Tuning a minibinder against a Methanofollis anti-sigma-factor antagonist

How does a small protein cover a greasy patch that is ringed with positive charge? This site on the anti-sigma-factor antagonist from Methanofollis sets hydrophobic helical surfaces beside arginines and lysines. Burying nonpolar groups is generally favorable, but any polar group that loses its water in the process needs a new partner.

The target sequence is: MEDQRVAITERPAGDTSVISIVGRLDATSSAAASLALEQSISQGKHAIILDLSDLAYTSSSGLRVFLVALKQMRKAGGEVLIARPTPHVMEVFAIAGFDRIIPIYESVDEALAAAEKA

The starting minibinder, 92 residues long, is: MEAKLIAGGDYLAKHGNDESTRAFFDYLDAEAKNDAELVVYVLRVVLYFLLYSPDDDDAGVESFMKNAVAFVERKAEGSPKFQAVLRILRGE

The two are predicted to dock like this:
């Protein structure tokens, strides 16, 4: 697996996990991202915040990773929120209508505040 | 039109095949007023397909994406908008 294409880190924030995805989500890196998100979801947190401030690129494979994570979290009674997508990634989200499905925030702090109110 | 994109994506994710998928893209092509609108329709139906596809149905996703790529390839001849879409769909 090409670890240099995507790096995924996680930090706890109470009953929320903040997951930073750095690099590119393409056909070759999406499996690693999917596995990391699945492992985080299994921890039973109320919410997951995807910090996308350093995600340079996403493809349909990357969109699927996010949608699978969303469905798994919703099945567990939780939620997924997105913070700080880069301009390119935000353009993809807007055209595909992704922002109609997952809440998007300008900062991690705003996403955390929204997650606490849920 | 949004309701039809949602319903189409859901149906194709659960019951679609090559024939019905191609027919749905042809339907979108006929409904769109211009290339910019068609780009939106294509990416939206892809979004809804991926949303409603079973998490473990990699084969169904692969088949649908092959059809979506084939449709966009035919439109991309001479159209920069569809070239960008093609890169997104191919995972490039």
């Amino acid at each position: 697996m090409e670890d240099q294409r995507v790096a995924i880190t996680e930090r706890p924030a109470g009953d929320t996990s903040v997951i930073s995805i750095v690099g590119r989500l393409d056909a070759t890196s999406s499996a690693a991202a999917s596995l990391a998100l699945e492992q985080s979801i299994s921890q039973g947190k109320h919410a997951i915040i995807l910090d996308l401030s350093d995600l340079a690129y996403t493809s349909s494979s990357g969109l699927r990773v996010f949608l699978v994570a969303l469905k798994q979290m919703r099945k567990a009674g939780g939620e997924v929120l997105i913070a700080r997508p880069t301009p390119h990634v935000m353009e993809v989200f807007a055209i595909a209508g992704f922002d109609r499905i997952i809440p998007i925030y300008e900062s991690v702090d705003e996403a955390l505040a929204a997650a606490e109110k849920a | 039109m949004e309701a039809k994109l949602i319903a189409g994506g859901d149906y194709l994710a659960k019951h679609g095949n090559d024939e019905s998928t191609r027919a749905f893209f042809d339907y979108l092509d006929a409904e769109a007023k211009n290339d910019a609108e068609l780009v939106v329709y294509v990416l939206r139906v892809v979004l809804y397909f991926l949303l409603y596809s079973p998490d473990d149905d990699d084969a169904g996703v692969e088949s649908f994406m092959k059809n979506a790529v084939a449709f966009v390839e035919r439109k991309a001849e001479g159209s920069p908008k569809f070239q960008a879409v093609l890169r997104i769909l191919r995972g490039e």

All structures and effects described here come from computation, and none from experiment. Each mutant is compared with the parent, meaning the best design up to that point. Mutations are always in the binder, and residues belong to the binder unless marked as the target's.

Does R44L impair binding to the target? Yes, predicted binding is severely impaired. In the parent, R44 on helix 3 hydrogen bonds to the backbone of target I95 and rests against target A96 and G97, though it lies near the like charge of target R100. The mutant cannot be placed reliably on the target. Leucine removes the repulsion but has no side-chain donor, so the lost hydrogen bond is a plausible cause.

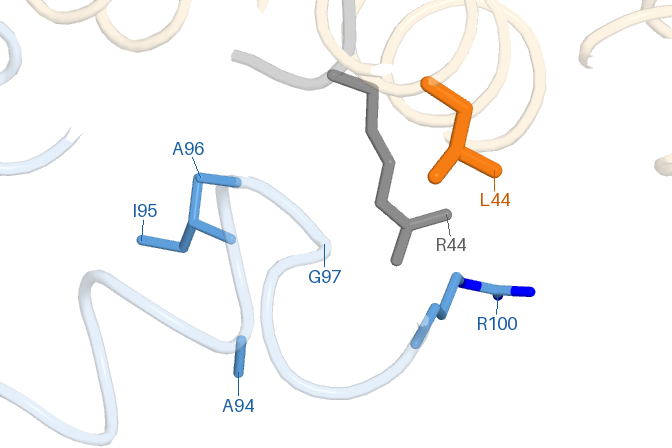
R44L beside target I95, A96, G97 and R100, with the old side chain in gray, the new one in orange and target residues in blue. Only one of the repeated predictions is pictured each time, with dashes for its possible hydrogen bonds; the text counts only contacts that most of the models share.

Does D58Y make this a better binder? No, it is predicted to be a worse one. D58 on helix 4 forms a salt bridge with target R64, whereas tyrosine only grazes that arginine. A neutral ring appears to be a poor substitute for the opposite charge.

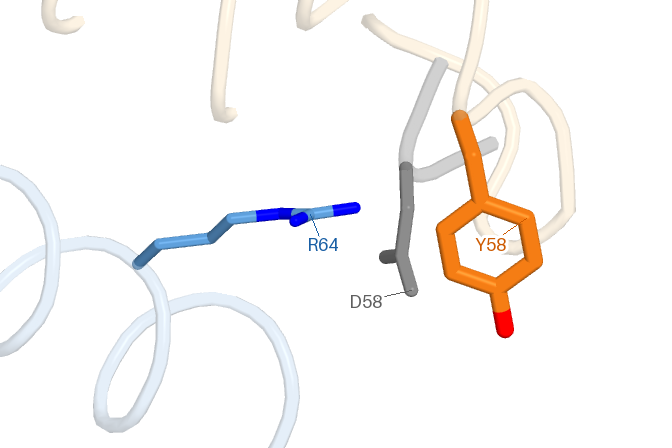
D58Y shown with target R64.

Is the interaction likely to be reinforced by S53V and F82L? Yes, likely reinforced, and this mutant becomes the parent. Loop residue 53 hydrogen bonds to target K71 through its backbone, whether serine or valine, and residue 82 on helix 5 has no lasting target contact in either form. Elsewhere, E2 gains a salt bridge with target R100. The benefit may be indirect and cannot be assigned to either mutation.

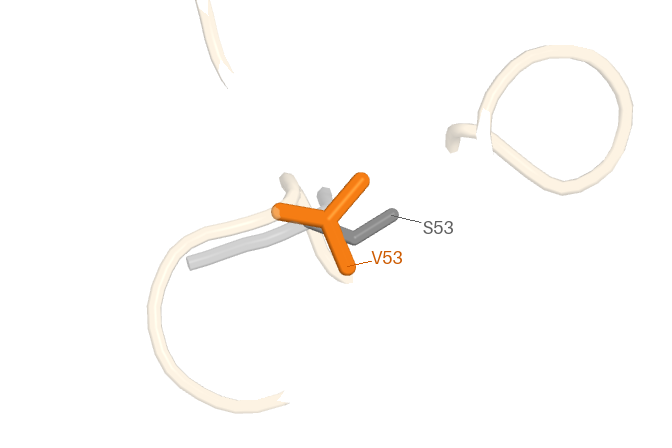
S53V, with no target residue near enough to draw.

Do L50V and D58H impair binding? Yes, modelled binding falls sharply. Valine on helix 3 keeps leucine's contacts with target R64 and K71 and also meets target L67. Histidine, however, gives up the salt bridge to target R64, and D55 loses its hold on target R64 and V68. Given the D58Y result, the missing acid probably accounts for some of the damage.

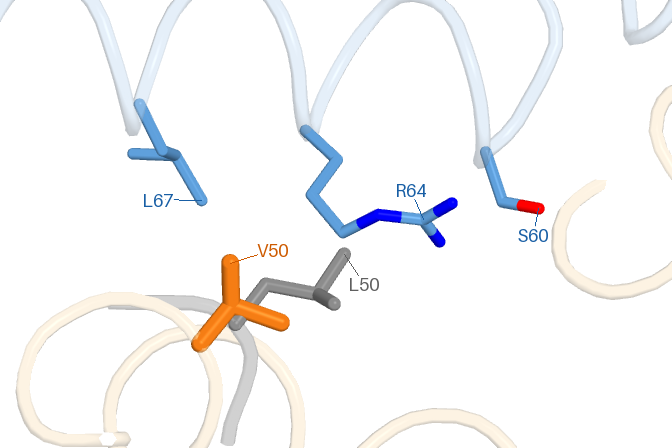
L50V with target S60, R64 and L67.

Does L89R improve the binder? No, the prediction is a much worse one. L89 on helix 5 makes a backbone hydrogen bond to target S60, and with arginine no dependable bound arrangement emerges. Arginine has the same backbone atoms, so its long, charged side chain may disturb the packing that positions them.

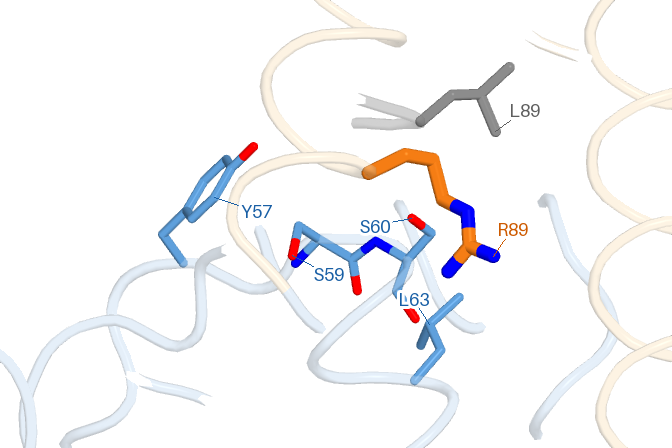
L89R laid onto the parent's pose, near target Y57, S59, S60 and L63.

Are Y27R and L89V likely to strengthen the interaction? No, they likely undermine it. Position 27 on helix 2 has no regular contact with the target before or after, and V89 preserves the backbone bond to target S60. The contacts do not explain the decline.

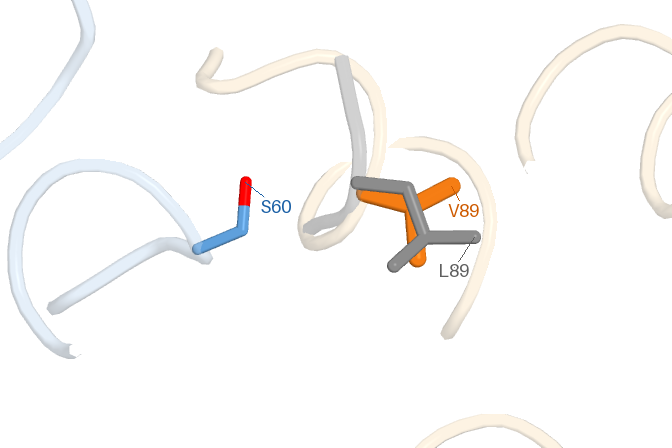
L89V next to target S60.

Do E2D, L51R and L89F impair binding? Yes, a large loss is predicted. The shorter D2 on helix 1 no longer pairs with target R100, and F89 loses the bond to target S60. On helix 3, R51 retains leucine's backbone bond to target K71 and contact with target I101, but brings positive charge near target R74. Any of these changes could be costly, and new contacts from P54, M65 and I88 apparently fail to compensate.

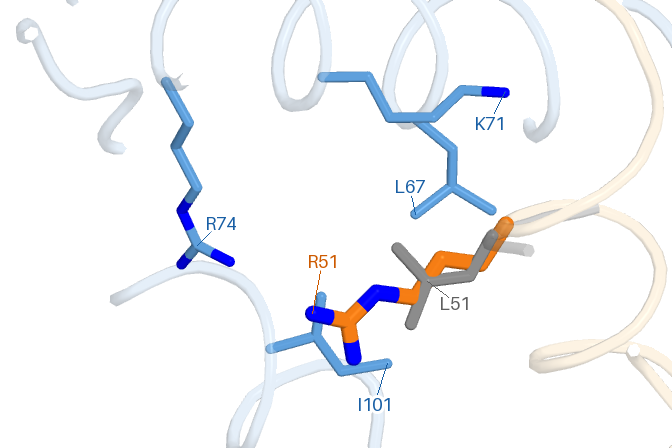
L51R among target L67, K71, R74 and I101.

Do L51Y and R90E make a better binder? No, it is computed to be about the same, and the parent stays. Tyrosine keeps the backbone bond to target K71 and lies against target L67 and I101, where leucine lay against target K71 and I101. On helix 5, R90E removes only a glancing contact with target A27. Position 51 seems able to accommodate another large, uncharged side chain.

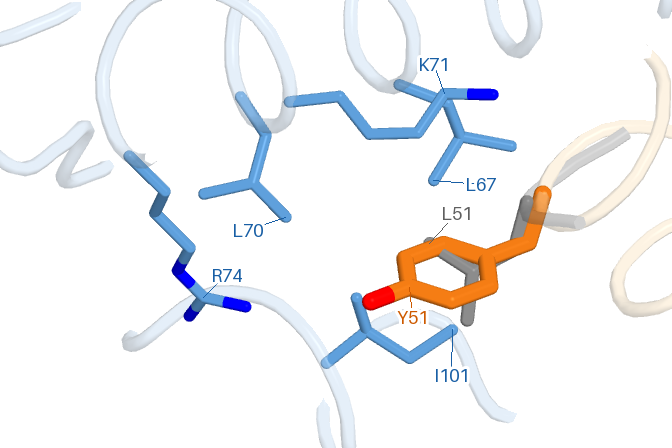
L51Y with target L67, L70, K71, R74 and I101.

Is the interaction likely to be reinforced by R87F and R90Y? No, likely weakened. R87 on helix 5 only brushes target Y57, while F87 settles against it and adds a backbone hydrogen bond. Y90 loses the faint contact with target A27, E92 loses its bond to target Y57, and I88 trades packing on target S59 for target V92. The local gain may come at the expense of its neighbors.

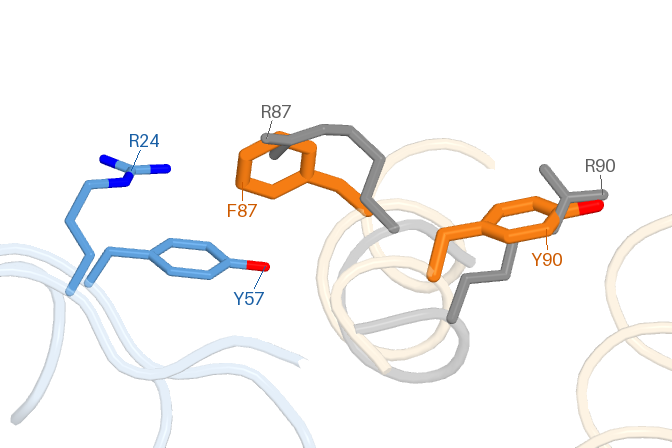
R87F and R90Y with target R24 and Y57.

Do L43S, R44Y and G91L harm binding? Yes, predicted binding is far poorer. On helix 3, S43 replaces nonpolar contact with target I95 and A96 by a hydrogen bond to the target I95 backbone, which Y44 abandons for target R100. Loop residue 91 moves from target A27 to target Y57, S59 and S60. The whole binder shifts and E2 loses its salt bridge, so no single cause can be identified.

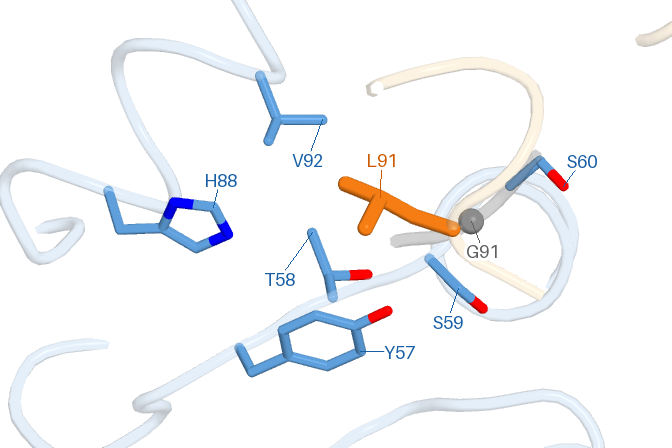
G91L with the parent laid onto the mutant's pose, near target Y57, S59, S60 and V92.

Does V85L make this a better binder? Yes, it is predicted to, and the mutation is carried forward. Neither valine nor leucine at this helix 5 position keeps steady contact with the target, so the interface offers no direct explanation. The larger side chain might fill the binder's interior better and steady the nearby residues that do bind.

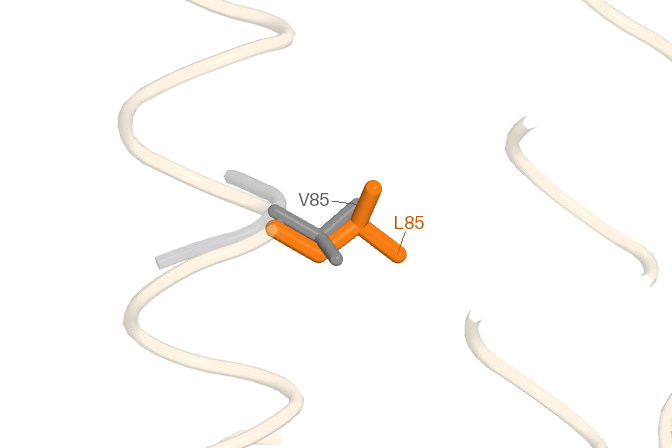
V85L, with no target residue within drawing range.

Is D57W likely to reinforce the interaction? No, it likely undermines it. Aspartate and tryptophan both merely skim target R64 from this loop position, leaving the result unexplained by contacts. Removing a negative charge near a basic surface could contribute.

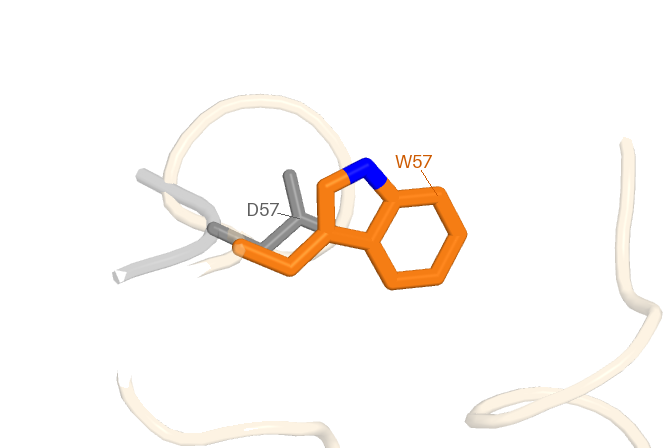
D57W, with no target residue close enough to appear.

Do D55E, V61T and E92W impair binding? Yes, heavily, according to the prediction. In the parent, loop residue D55 pairs with target K71, touches target V68 and bonds through its backbone to target R64. The longer E55 pairs with target K75 instead, and T61 on helix 4 loses valine's contact with target R64. W92 leaves target Y57 for target L63, R64, L67 and F98. The binder is repositioned and R44 loses its bond to target I95, suggesting that the tryptophan's new packing cannot repay what is disrupted.

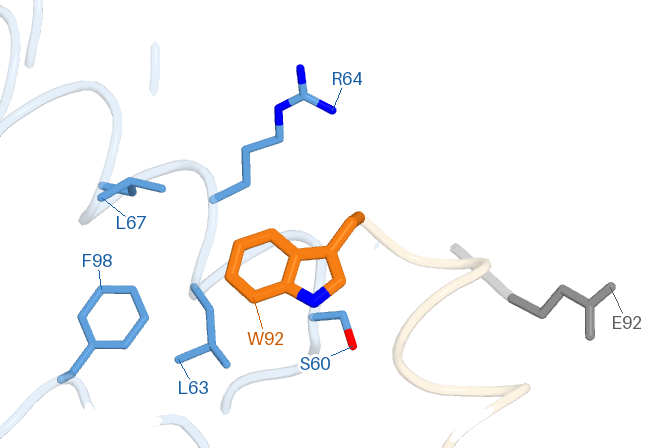
E92W with the parent laid onto the mutant's pose, among target S60, L63, R64, L67 and F98.

Do L50K, D58K and R87H yield a better binder? No, the modelled binder is far worse. K50 now lies against target S60, with a backbone bond to target R64. K58 forfeits the salt bridge to that arginine, and H87 loses the backbone bond to target Y57. The binder sits differently, with L43 parted from target I95 and A96. Added lysines are probably unwelcome on this positive surface.

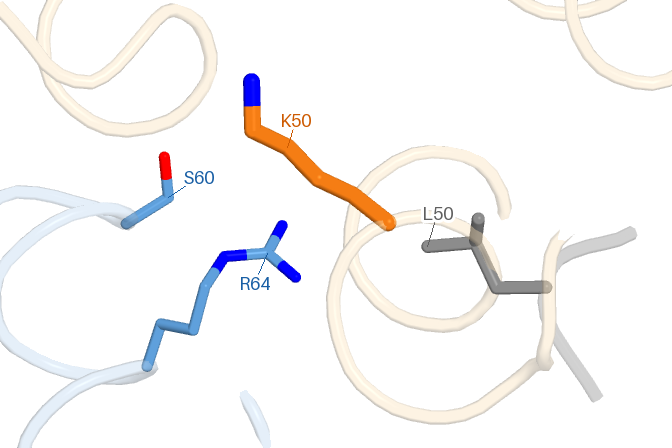
L50K with the parent laid onto the mutant's pose, beside target S60 and R64.

Is the interaction likely to be reinforced by L51E, P54Y and D57E? No, it is likely much weakened. E51 gives up target L67, touches target I101 and forms a salt bridge with target R100, while E2 loses its own bridge to that residue. In the loop, Y54 loses proline's marginal contact with target R64, E57 remains marginal, and D55 leaves target V68. The swapped salt bridge may add little to offset the lost nonpolar contacts.

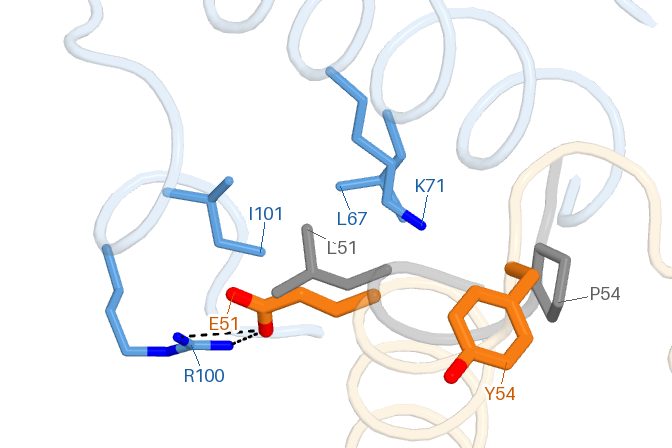
L51E and P54Y with target L67, K71, R100 and I101.

Do G8A, R44Q and L47T impair binding? No, they improve predicted binding, and this mutant becomes the parent. Q44 keeps the hydrogen bond to the target I95 backbone and the contact with target A96, without placing positive charge near target R100. On helix 3, T47 touches only target F98, whereas leucine also reached target L67, A96, G97 and I101. Y48 gains contact with target I101, and E2 with the side of target R100. Position 8 on helix 1 stays out of the interface. Relief of repulsion is an appealing explanation, but no mutant isolates it.

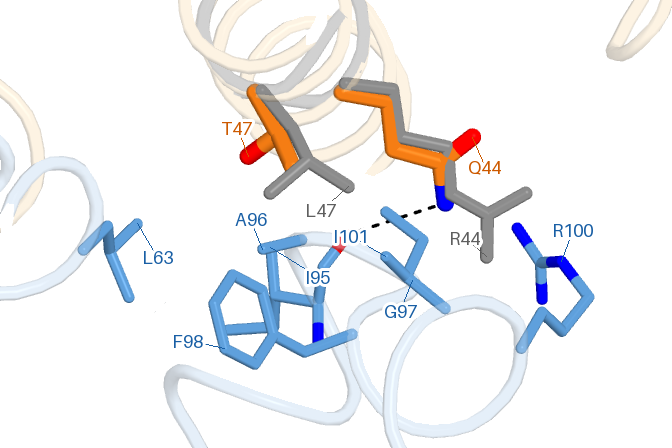
L47T and R44Q with target I95, A96, G97, F98, R100 and I101.

Do V53M and R90M make this a better binder? No, a worse one is expected. M53 keeps the backbone bond to target K71, and M90 loses only a fleeting contact with target A27. These small differences do not clearly account for the result.

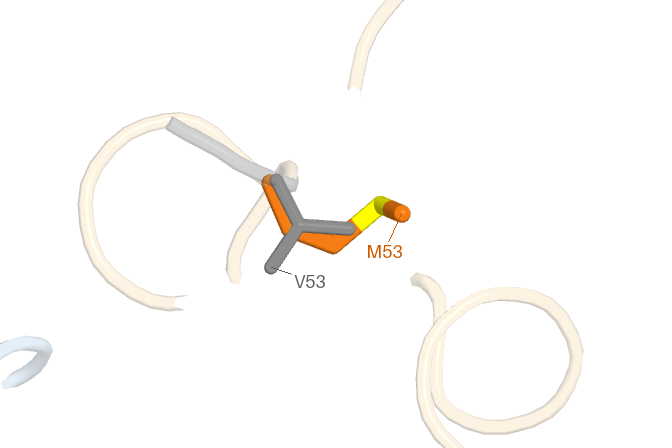
V53M, with no target residue near enough to show.

The best design overall carries G8A, R44Q, L47T, S53V, F82L and V85L. Its interface is modelled with confidence, and it is predicted to bind far better than the start.

Its sequence is: MEAKLIAAGDYLAKHGNDESTRAFFDYLDAEAKNDAELVVYVLQVVTYFLLYVPDDDDAGVESFMKNAVAFVERKAEGSPKLQALLRILRGE

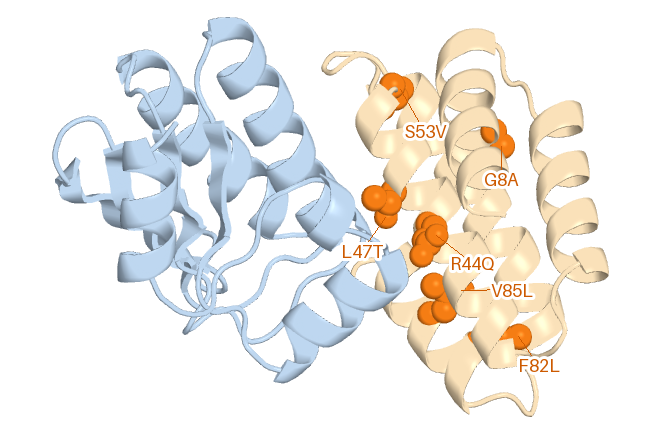
The final complex, with the target in pale blue, the binder in pale orange and side chains that differ from the start as orange spheres.

What does this target want from a binder? The predictions favor an uncharged face on helix 3, with L43 over target I95 and A96, T47 on target F98, and Y48 and L51 on target I101. Position 44 appears to need a hydrogen bond donor that reaches the target I95 backbone, which glutamine supplies without charge. Position 51 seems to accept leucine or tyrosine, while mutants that included a charge there fare badly.

Around that face, the predictions favor acids matched to the basic rim: E2 with target R100, D55 with target K71, and D58 with target R64, which L50 and V61 also flank. At the binder's tail, backbone bonds link I88 and L89 to target S60, G91 to target A27, and E92 to target Y57. Leucine is preferred at 89, and also at 85, away from the interface. The predictions argue against removing the acid at 58, placing leucine at 44 or adding positive charge near the rim. They also caution against bulky tail residues, whose new contacts come in mutants that lose established ones.